The target is the uncharacterized HTH-type transcriptional regulator B-115 from Sulfolobus spindle-shape virus 1.

Target sequence: MTEYNANSIRAKILRRKILQLIAENYVLSASLISHTLLLSYATVLRHLRILNDEGYIELYKQGRTLYAKIRDNAKQIQILNSELEGFKNVSGKPILTKDETPKEFGKKDSLTQRG

Starting minibinder sequence: DIVDSFVNALMKNDGSDEVLEGFQYILDNYGDQISLDDLELALFAAEADEDRPIARKVIASLRRLIKAKQ

In silico complex, binder last:
Amino acid sequence: MTEYNANSIRAKILRRKILQLIAENYVLSASLISHTLLLSYATVLRHLRILNDEGYIELYKQGRTLYAKIRDNAKQIQILNSELEGFKNVSGKPILTKDETPKEFGKKDSLTQRG
Amino acid sequence: DIVDSFVNALMKNDGSDEVLEGFQYILDNYGDQISLDDLELALFAAEADEDRPIARKVIASLRRLIKAKQ
Repeated sequence: MTEYNANSIRAKILRRKILQLIAENYVLSASLISHTLLLSYATVLRHLRILNDEGYIELYKQGRTLYAKIRDNAKQIQILNSELEGFKNVSGKPILTKDETPKEFGKKDSLTQRG
Repeated sequence: DIVDSFVNALMKNDGSDEVLEGFQYILDNYGDQISLDDLELALFAAEADEDRPIARKVIASLRRLIKAKQ
């Protein structure tokens, strides 16, 4: 009972961390998320599928590599939520300011207005 | 748990036939005991290798099992 409830709450916190990491970098591979957050690949996939189903990210594959990209509408939702300020400060400083995206995906225009 | 092991092994071994064959055995013998959510995760992972006959067999089994649970 207690163990299950903590896992559910922990799962939601972890999904928020994953979403924040993707949003800060625009796109990340599932493998990189797994290594960065010290989660098994299967665990990362479970959370990414939920984030995709909820409309926050888009999943796509290049070869055998799975990428998670922040959706354009989720970027607008994220921008609105970060104006409420709790989201960025909870995990401290942004993990990366530089782009770790696959080549071709370097568009990060609307976030500059947010500070 | 068994699906997590499959997904992790498939990633670690670049979609090896041995991992896919082992999972096919699991599906044949225990597939109806695997939750819908786990079956869908396994399908998502296996589709990375859909161009190979053993992966297509696994995918077909997963789709059949998923349909049976809906």

None of these binders was made or tested, so all structures and binding outcomes are computed predictions.

Trial 1 applies L10T/M11V to the starting binder, our first baseline. In its first helix, Leu10 grazes target Arg64 and Met11 rests against target Tyr41. Relative to the baseline, the pair is likely very detrimental to binding. The variant has no reliable predicted placement on the target. Shorter, β-branched side chains may cover Tyr41 poorly or strain the helix, but the swaps cannot be judged separately.

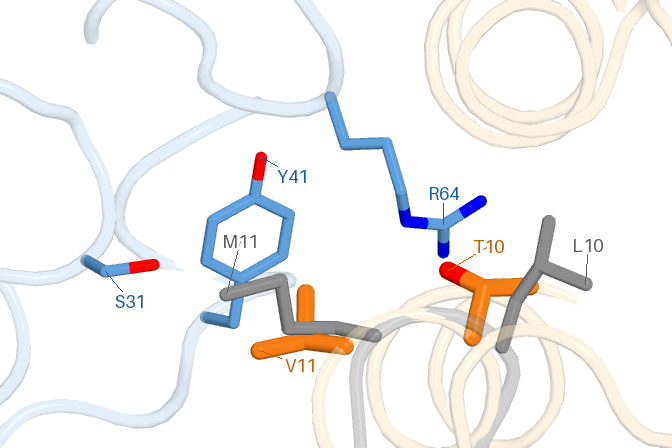
L10T/M11V near target Ser31, Tyr41 and Arg64, with old side chains in gray, new ones in orange and target residues in blue. These views use one predicted model apiece and draw its polar contacts as dashes; the discussion ignores those that don't recur across predictions.

Trial 2 is D49Y/R52E. Binder Asp49, in the third helix, forms a salt bridge with target Arg64, while binder Arg52, in a loop, has no lasting partner. The model says the pair greatly weakens the interface. No dependable complex emerges, so loss of the salt bridge is only a possible cause.

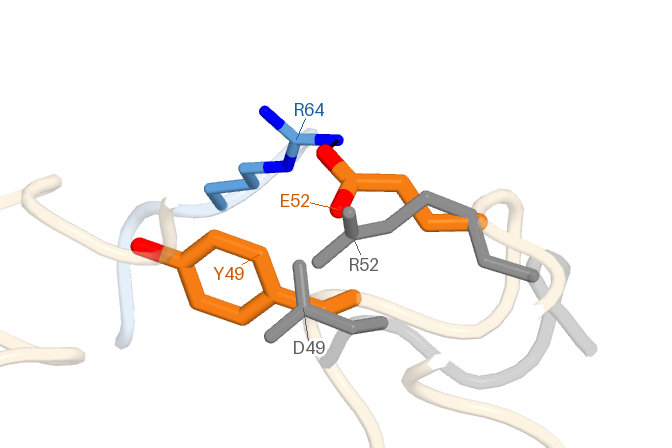
D49Y/R52E with target Arg64.

Trial 3 is V7I/F44N. Binder Val7 touches target Tyr41 and Ala42. Binder Phe44 lies against target Leu45, Arg49, Leu59, Lys61 and Leu66, and its backbone hydrogen-bonds to Lys61. The prediction: a far worse binder. Its placement is uncertain, but a small, polar asparagine probably cannot replace an aromatic ring among those leucines.

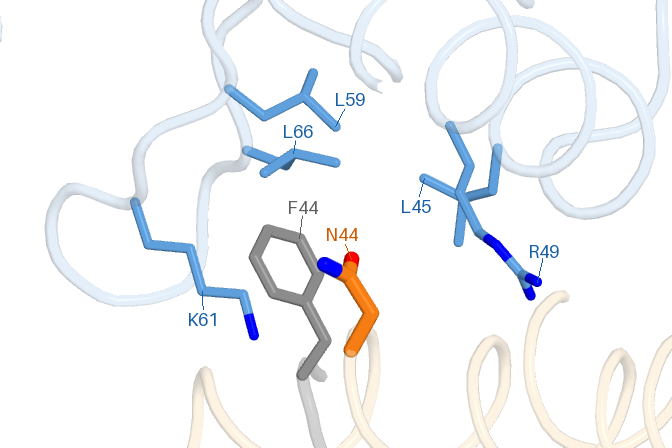
F44N with target Leu45, Arg49, Leu59, Lys61 and Leu66.

Trial 4 is N8I/M11F. Binder Asn8 hydrogen-bonds to the backbone of target Tyr41 and Ala42, and binder Met11 leans on that tyrosine. These swaps likely make a much poorer binder than the baseline. The new contacts cannot be trusted. Isoleucine's side chain cannot hydrogen-bond, which may contribute, as may the bulk of phenylalanine.

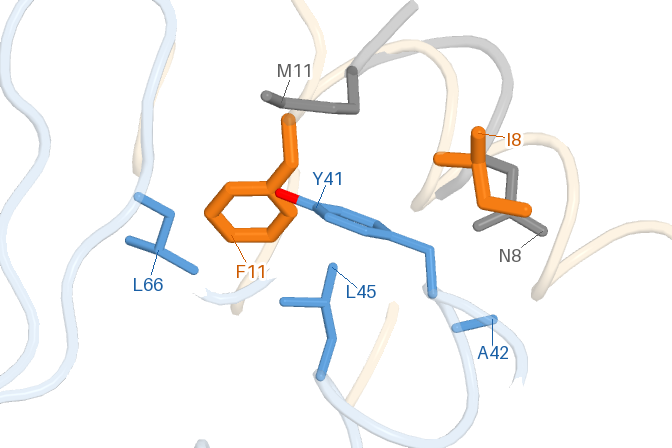
N8I/M11F with target Tyr41, Ala42, Leu45 and Leu66, the old binder overlaid on the new pose.

Trial 5, N8T/D49Q, changes the same asparagine along with the aspartate that pairs with target Arg64. It yields a binder predicted to grip far less firmly than the baseline. No clear binding arrangement appears. Threonine may not reach the target backbone, and glutamine lacks the charge for a salt bridge.

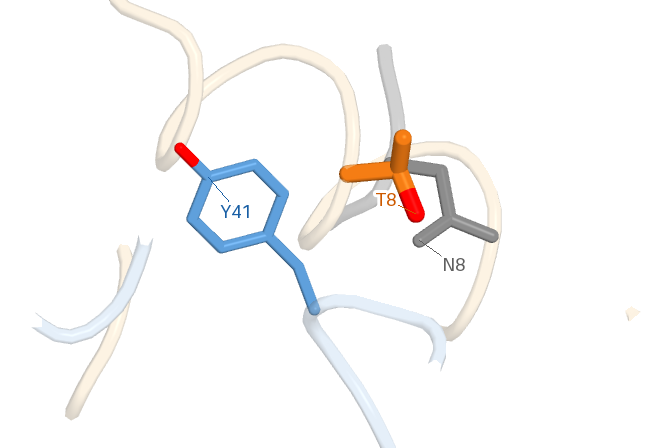
N8T with target Tyr41, the old binder overlaid on the new pose.

Trial 6 is M11H/R52E. Binder Met11 contacts target Tyr41, whereas binder Arg52 makes no persistent contact. The pair is likely beneficial for binding and becomes the baseline. His11 still lies against Tyr41, and Glu52 has no steady partner, so the contacts do not explain the gain. Histidine's polar ring may suit the tyrosine, or the charge reversal may suit this positively charged site.

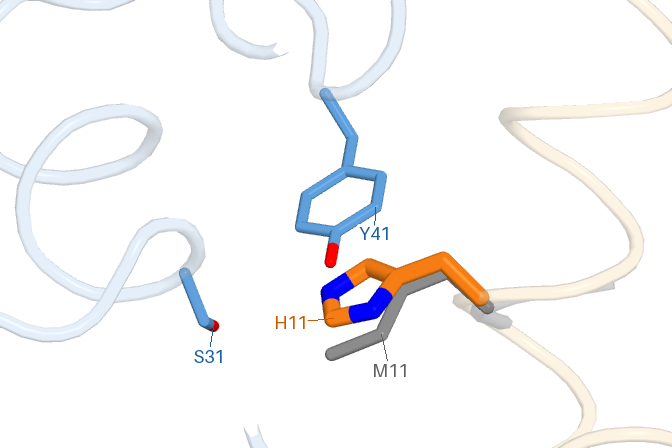
M11H with target Ser31 and Tyr41.

Trial 7, D1G/G15E, alters two binder loop residues. In this baseline, Asp1 forms a salt bridge with target Arg46 and Gly15 brushes target Arg64. The model says the swaps weaken the interface, so they are dropped. Neither new residue keeps a regular contact. The cost could come from the lost bridge or from losing glycine's flexibility at position 15.

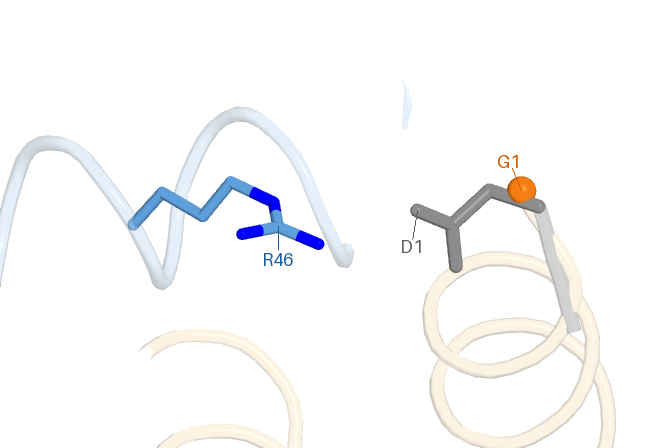
D1G with target Arg46.

Trial 8 is E40K/E52S. Binder Glu40 only skims target Arg49, and binder Glu52 has no fixed partner. The computed result: a worse binder, leaving the baseline unchanged. Lys40 and Ser52 are as uninvolved as their predecessors, but contacts shift elsewhere. Binder His11 and Asn13 gain hydrogen bonds to target Ser31 and Arg64 respectively, while binder Asp1 and Asp49 lose their salt bridges. A less negative binder may be less attracted to this basic surface.

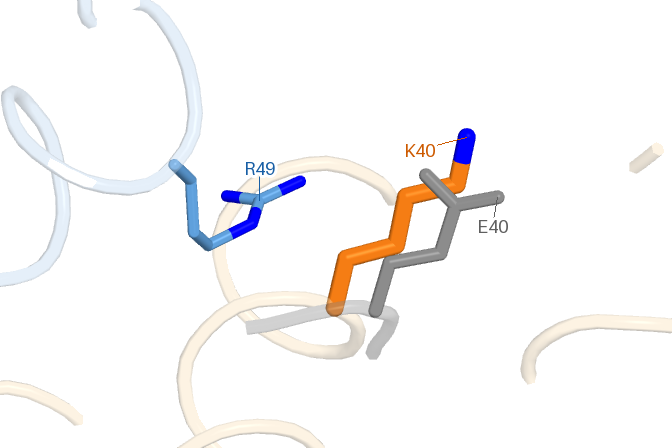
E40K with target Arg49.

Trial 9 is D37E/A48D, both in the binder's third helix. Asp37 pairs with target Arg46, and Ala48 just reaches target Lys61. This is likely a better binder than the baseline, and both swaps carry forward. Glu37 keeps the Arg46 bridge, while Asp48 settles against Lys61 and forms another. That added charge pair is a plausible reason, although neither swap is tried alone.

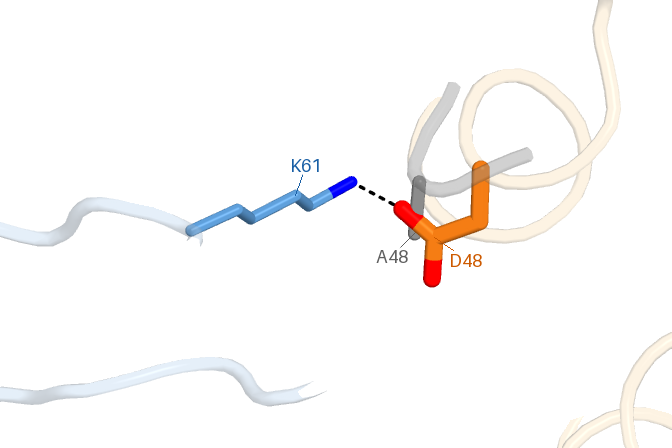
A48D with target Lys61.

Trial 10 is H11L/F44Y. Binder His11 touches target Tyr41, and binder Phe44 sits among target Leu45, Arg49, Lys61 and Leu66. The pair yields a binder expected to grip much less firmly, and it is set aside. There is no convincing docked structure. Tyrosine's hydroxyl may be costly to bury beside leucines, or the missing histidine may matter.

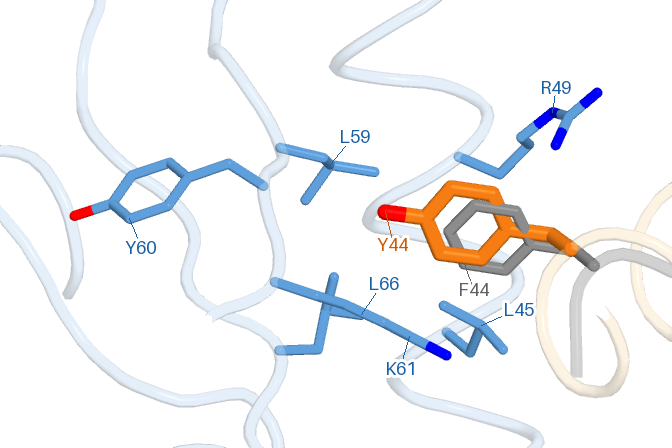
F44Y with target Leu45, Arg49, Leu59, Tyr60, Lys61 and Leu66.

Trial 11 is V7I/H11E. Both original binder residues contact target Tyr41, and Val7 also meets target Ala42. Relative to the baseline, the swaps are likely highly detrimental to binding. Yet those contacts persist, Glu11 hydrogen-bonds to target Ser31, and binder Asp1 and Leu41 gain contacts with target Thr2 and Arg49 respectively. Nothing in this explains the loss: added contacts need not mean a better design.

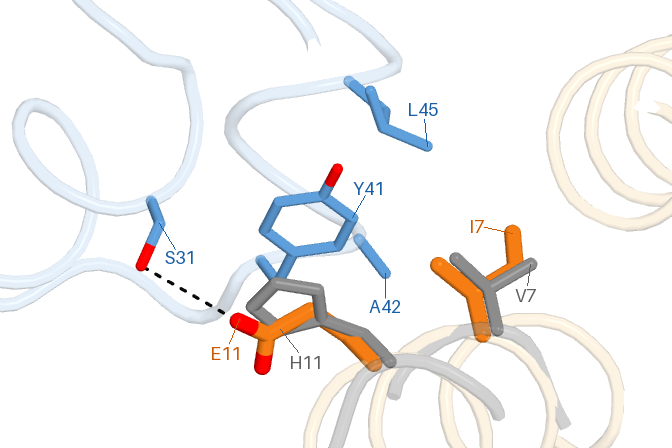
V7I/H11E with target Ser31, Tyr41, Ala42 and Leu45.

Trial 12 is V3Y/V7F. Binder Val3 lightly touches target Arg46, while binder Val7 rests on target Tyr41 and Ala42. The model says the pair severely weakens the interface. It cannot place this variant reliably. Large aromatic rings may keep the first helix from approaching the target closely.

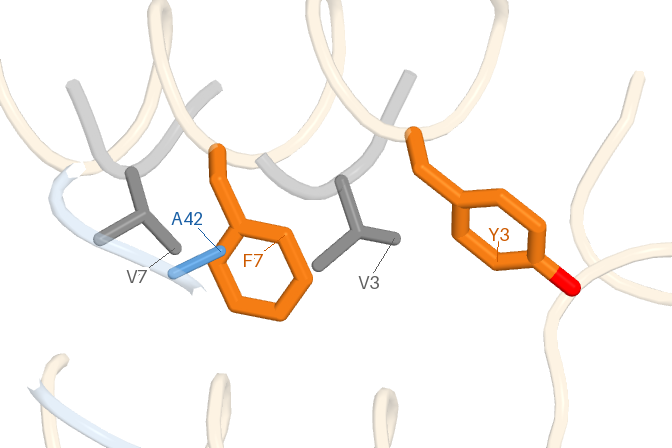
V3Y/V7F with target Ala42, the old binder overlaid on the new pose.

Trial 13 is E37D/L41V. Binder Glu37 bridges to target Arg46, and binder Leu41 lies against target Leu45 and Arg46. The prediction: essentially no change in binding, so the baseline stays. Asp37 loses the bridge and Val41 retains only Arg46. Meanwhile binder Glu40 and Glu52 gain salt bridges to target Arg49 and Arg64 respectively, which may compensate.

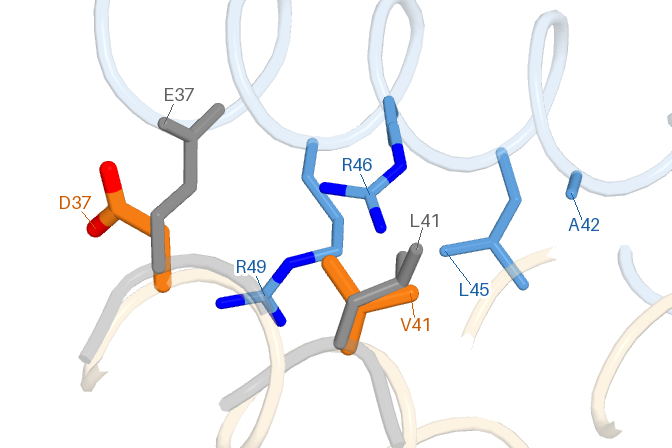
E37D/L41V with target Ala42, Leu45, Arg46 and Arg49.

Trial 14 is N8D/H11V. Binder Asn8 bonds to the backbone of target Tyr41 and Ala42, and binder His11 leans on Tyr41. The variant is likely a far poorer binder than the baseline. Both new residues preserve those contacts, but binder Glu37 loses target Arg46 and binder Phe44 loses target Arg49, while contacts appear with target Met1, Thr2 and Arg64. This suggests the binder shifts into a less favorable position.

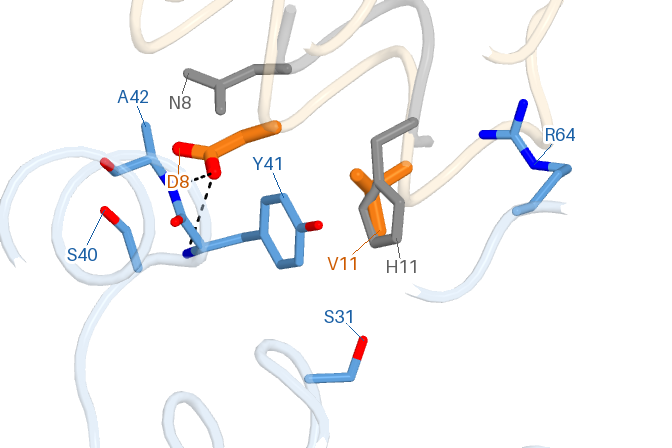
N8D/H11V with target Ser31, Ser40, Tyr41, Ala42 and Arg64.

Trial 15 is D1N/D49Y. Binder Asp1 and Asp49 form salt bridges with target Arg46 and Arg64 respectively. The swaps yield a binder predicted to grip slightly more firmly, and it becomes the baseline. Asn1 only grazes Arg46, while Tyr49 lies against Arg64. An aromatic ring can interact favorably with arginine, perhaps offsetting the lost bridges. Tyr49 and Glu52 fare badly together in trial 2, so their effect appears to depend on the surrounding sequence.

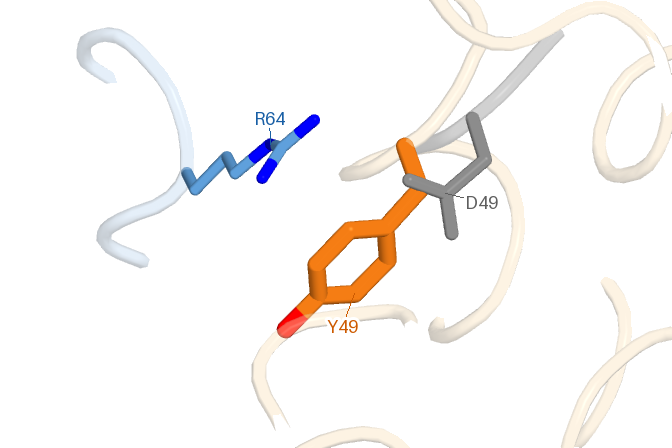
D49Y with target Arg64.

Trial 16 is V7M/D48E. Binder Val7 touches target Tyr41 and Ala42, and binder Asp48 pairs with target Lys61. The swaps are likely very detrimental to binding and are not kept. Met7 trades Tyr41 for target Leu45. Glu48 hydrogen-bonds to Tyr41 and touches Lys61 without a salt bridge. Despite gains near the binder's N-terminus, its Glu37 loses target Arg46 and its Phe44 loses target Leu45 and Arg49. The longer side chains may push the interface out of alignment.

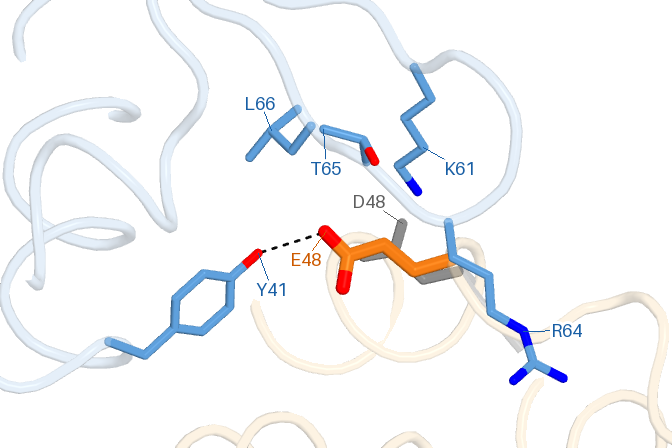
D48E with target Tyr41, Lys61, Arg64, Thr65 and Leu66.

Trial 17 is E37D/E40K. Binder Glu37 bridges to target Arg46, and binder Glu40 skims target Arg49. The model says the interface remains about as strong, and the baseline stays. Asp37 again loses the bridge, while Lys40 still only skims Arg49. Both positions seem tolerant, which hints that E52S contributes to the loss in trial 8, though the backgrounds differ.

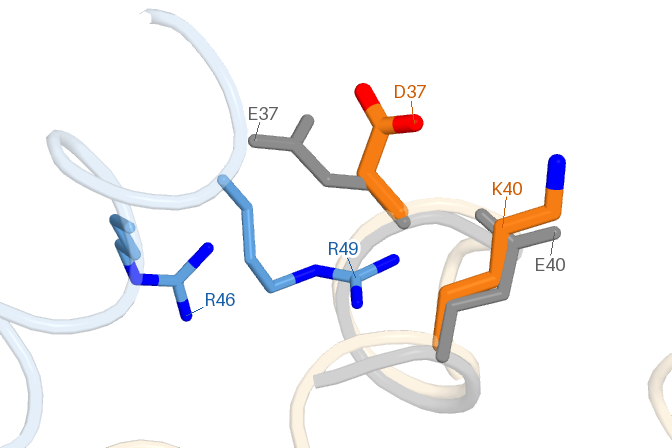
E37D/E40K with target Arg46 and Arg49.

Trial 18 is Y30I/D48G. Binder Tyr30, in the second helix, has no regular target contact, while binder Asp48 bridges to target Lys61. The variant is likely on par with the baseline and is not adopted. Gly48 merely brushes target Lys61, Gly63 and Arg64, and binder Asp14 gains a backbone hydrogen bond with Arg64. The Lys61 bridge therefore seems dispensable here, perhaps because the new bond offsets it.

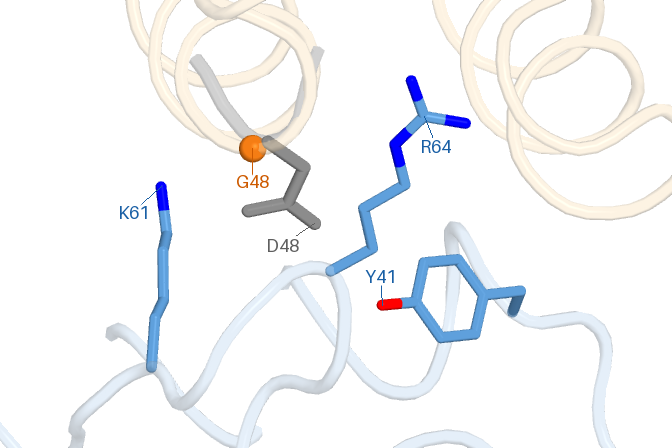
D48G with target Tyr41, Lys61 and Arg64.

The best design overall comes from trial 15. It carries D1N/M11H/D37E/A48D/D49Y/R52E, has a confidently modelled interface, and is predicted to bind far better than the starting binder.

Final sequence: NIVDSFVNALHKNDGSDEVLEGFQYILDNYGDQISLEDLELALFAAEDYEDEPIARKVIASLRRLIKAKQ

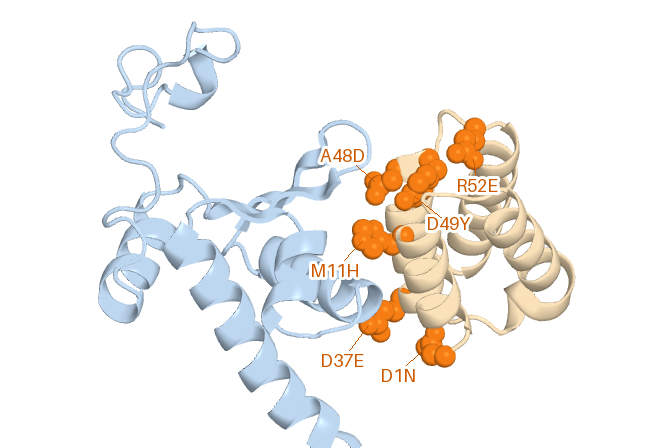
The whole final complex, with the target in pale blue, the binder in pale orange and side chains that differ from the start as orange spheres.

Against this target, the predictions favor a hydrophobic center surrounded by acidic residues. Binder Phe44 covers target Leu45, Arg49, Leu59, Lys61 and Leu66, supported by an aliphatic residue at binder position 41, where leucine or valine appears acceptable. On the binder's first helix, they favor a compact Val7 against target Tyr41 and Ala42, Asn8 hydrogen-bonding to the backbone of those residues, and His11 touching Tyr41 while bonding to target Ser31.

Around that center, binder Asp4, Glu37 and Asp38 pair with target Arg46, and binder Asp48 with target Lys61. Binder Asp14, Asp51 and Glu52 pair with target Arg64, against which binder Tyr49 rests. Individual bridges, such as those from positions 37 and 48, appear dispensable within this broadly acidic face.

The predictions argue against enlarging binder Val7, putting a polar group at position 44, or replacing Asn8 or His11. Every variant with such a change is predicted to bind far worse, though each carries a second swap that may share the blame.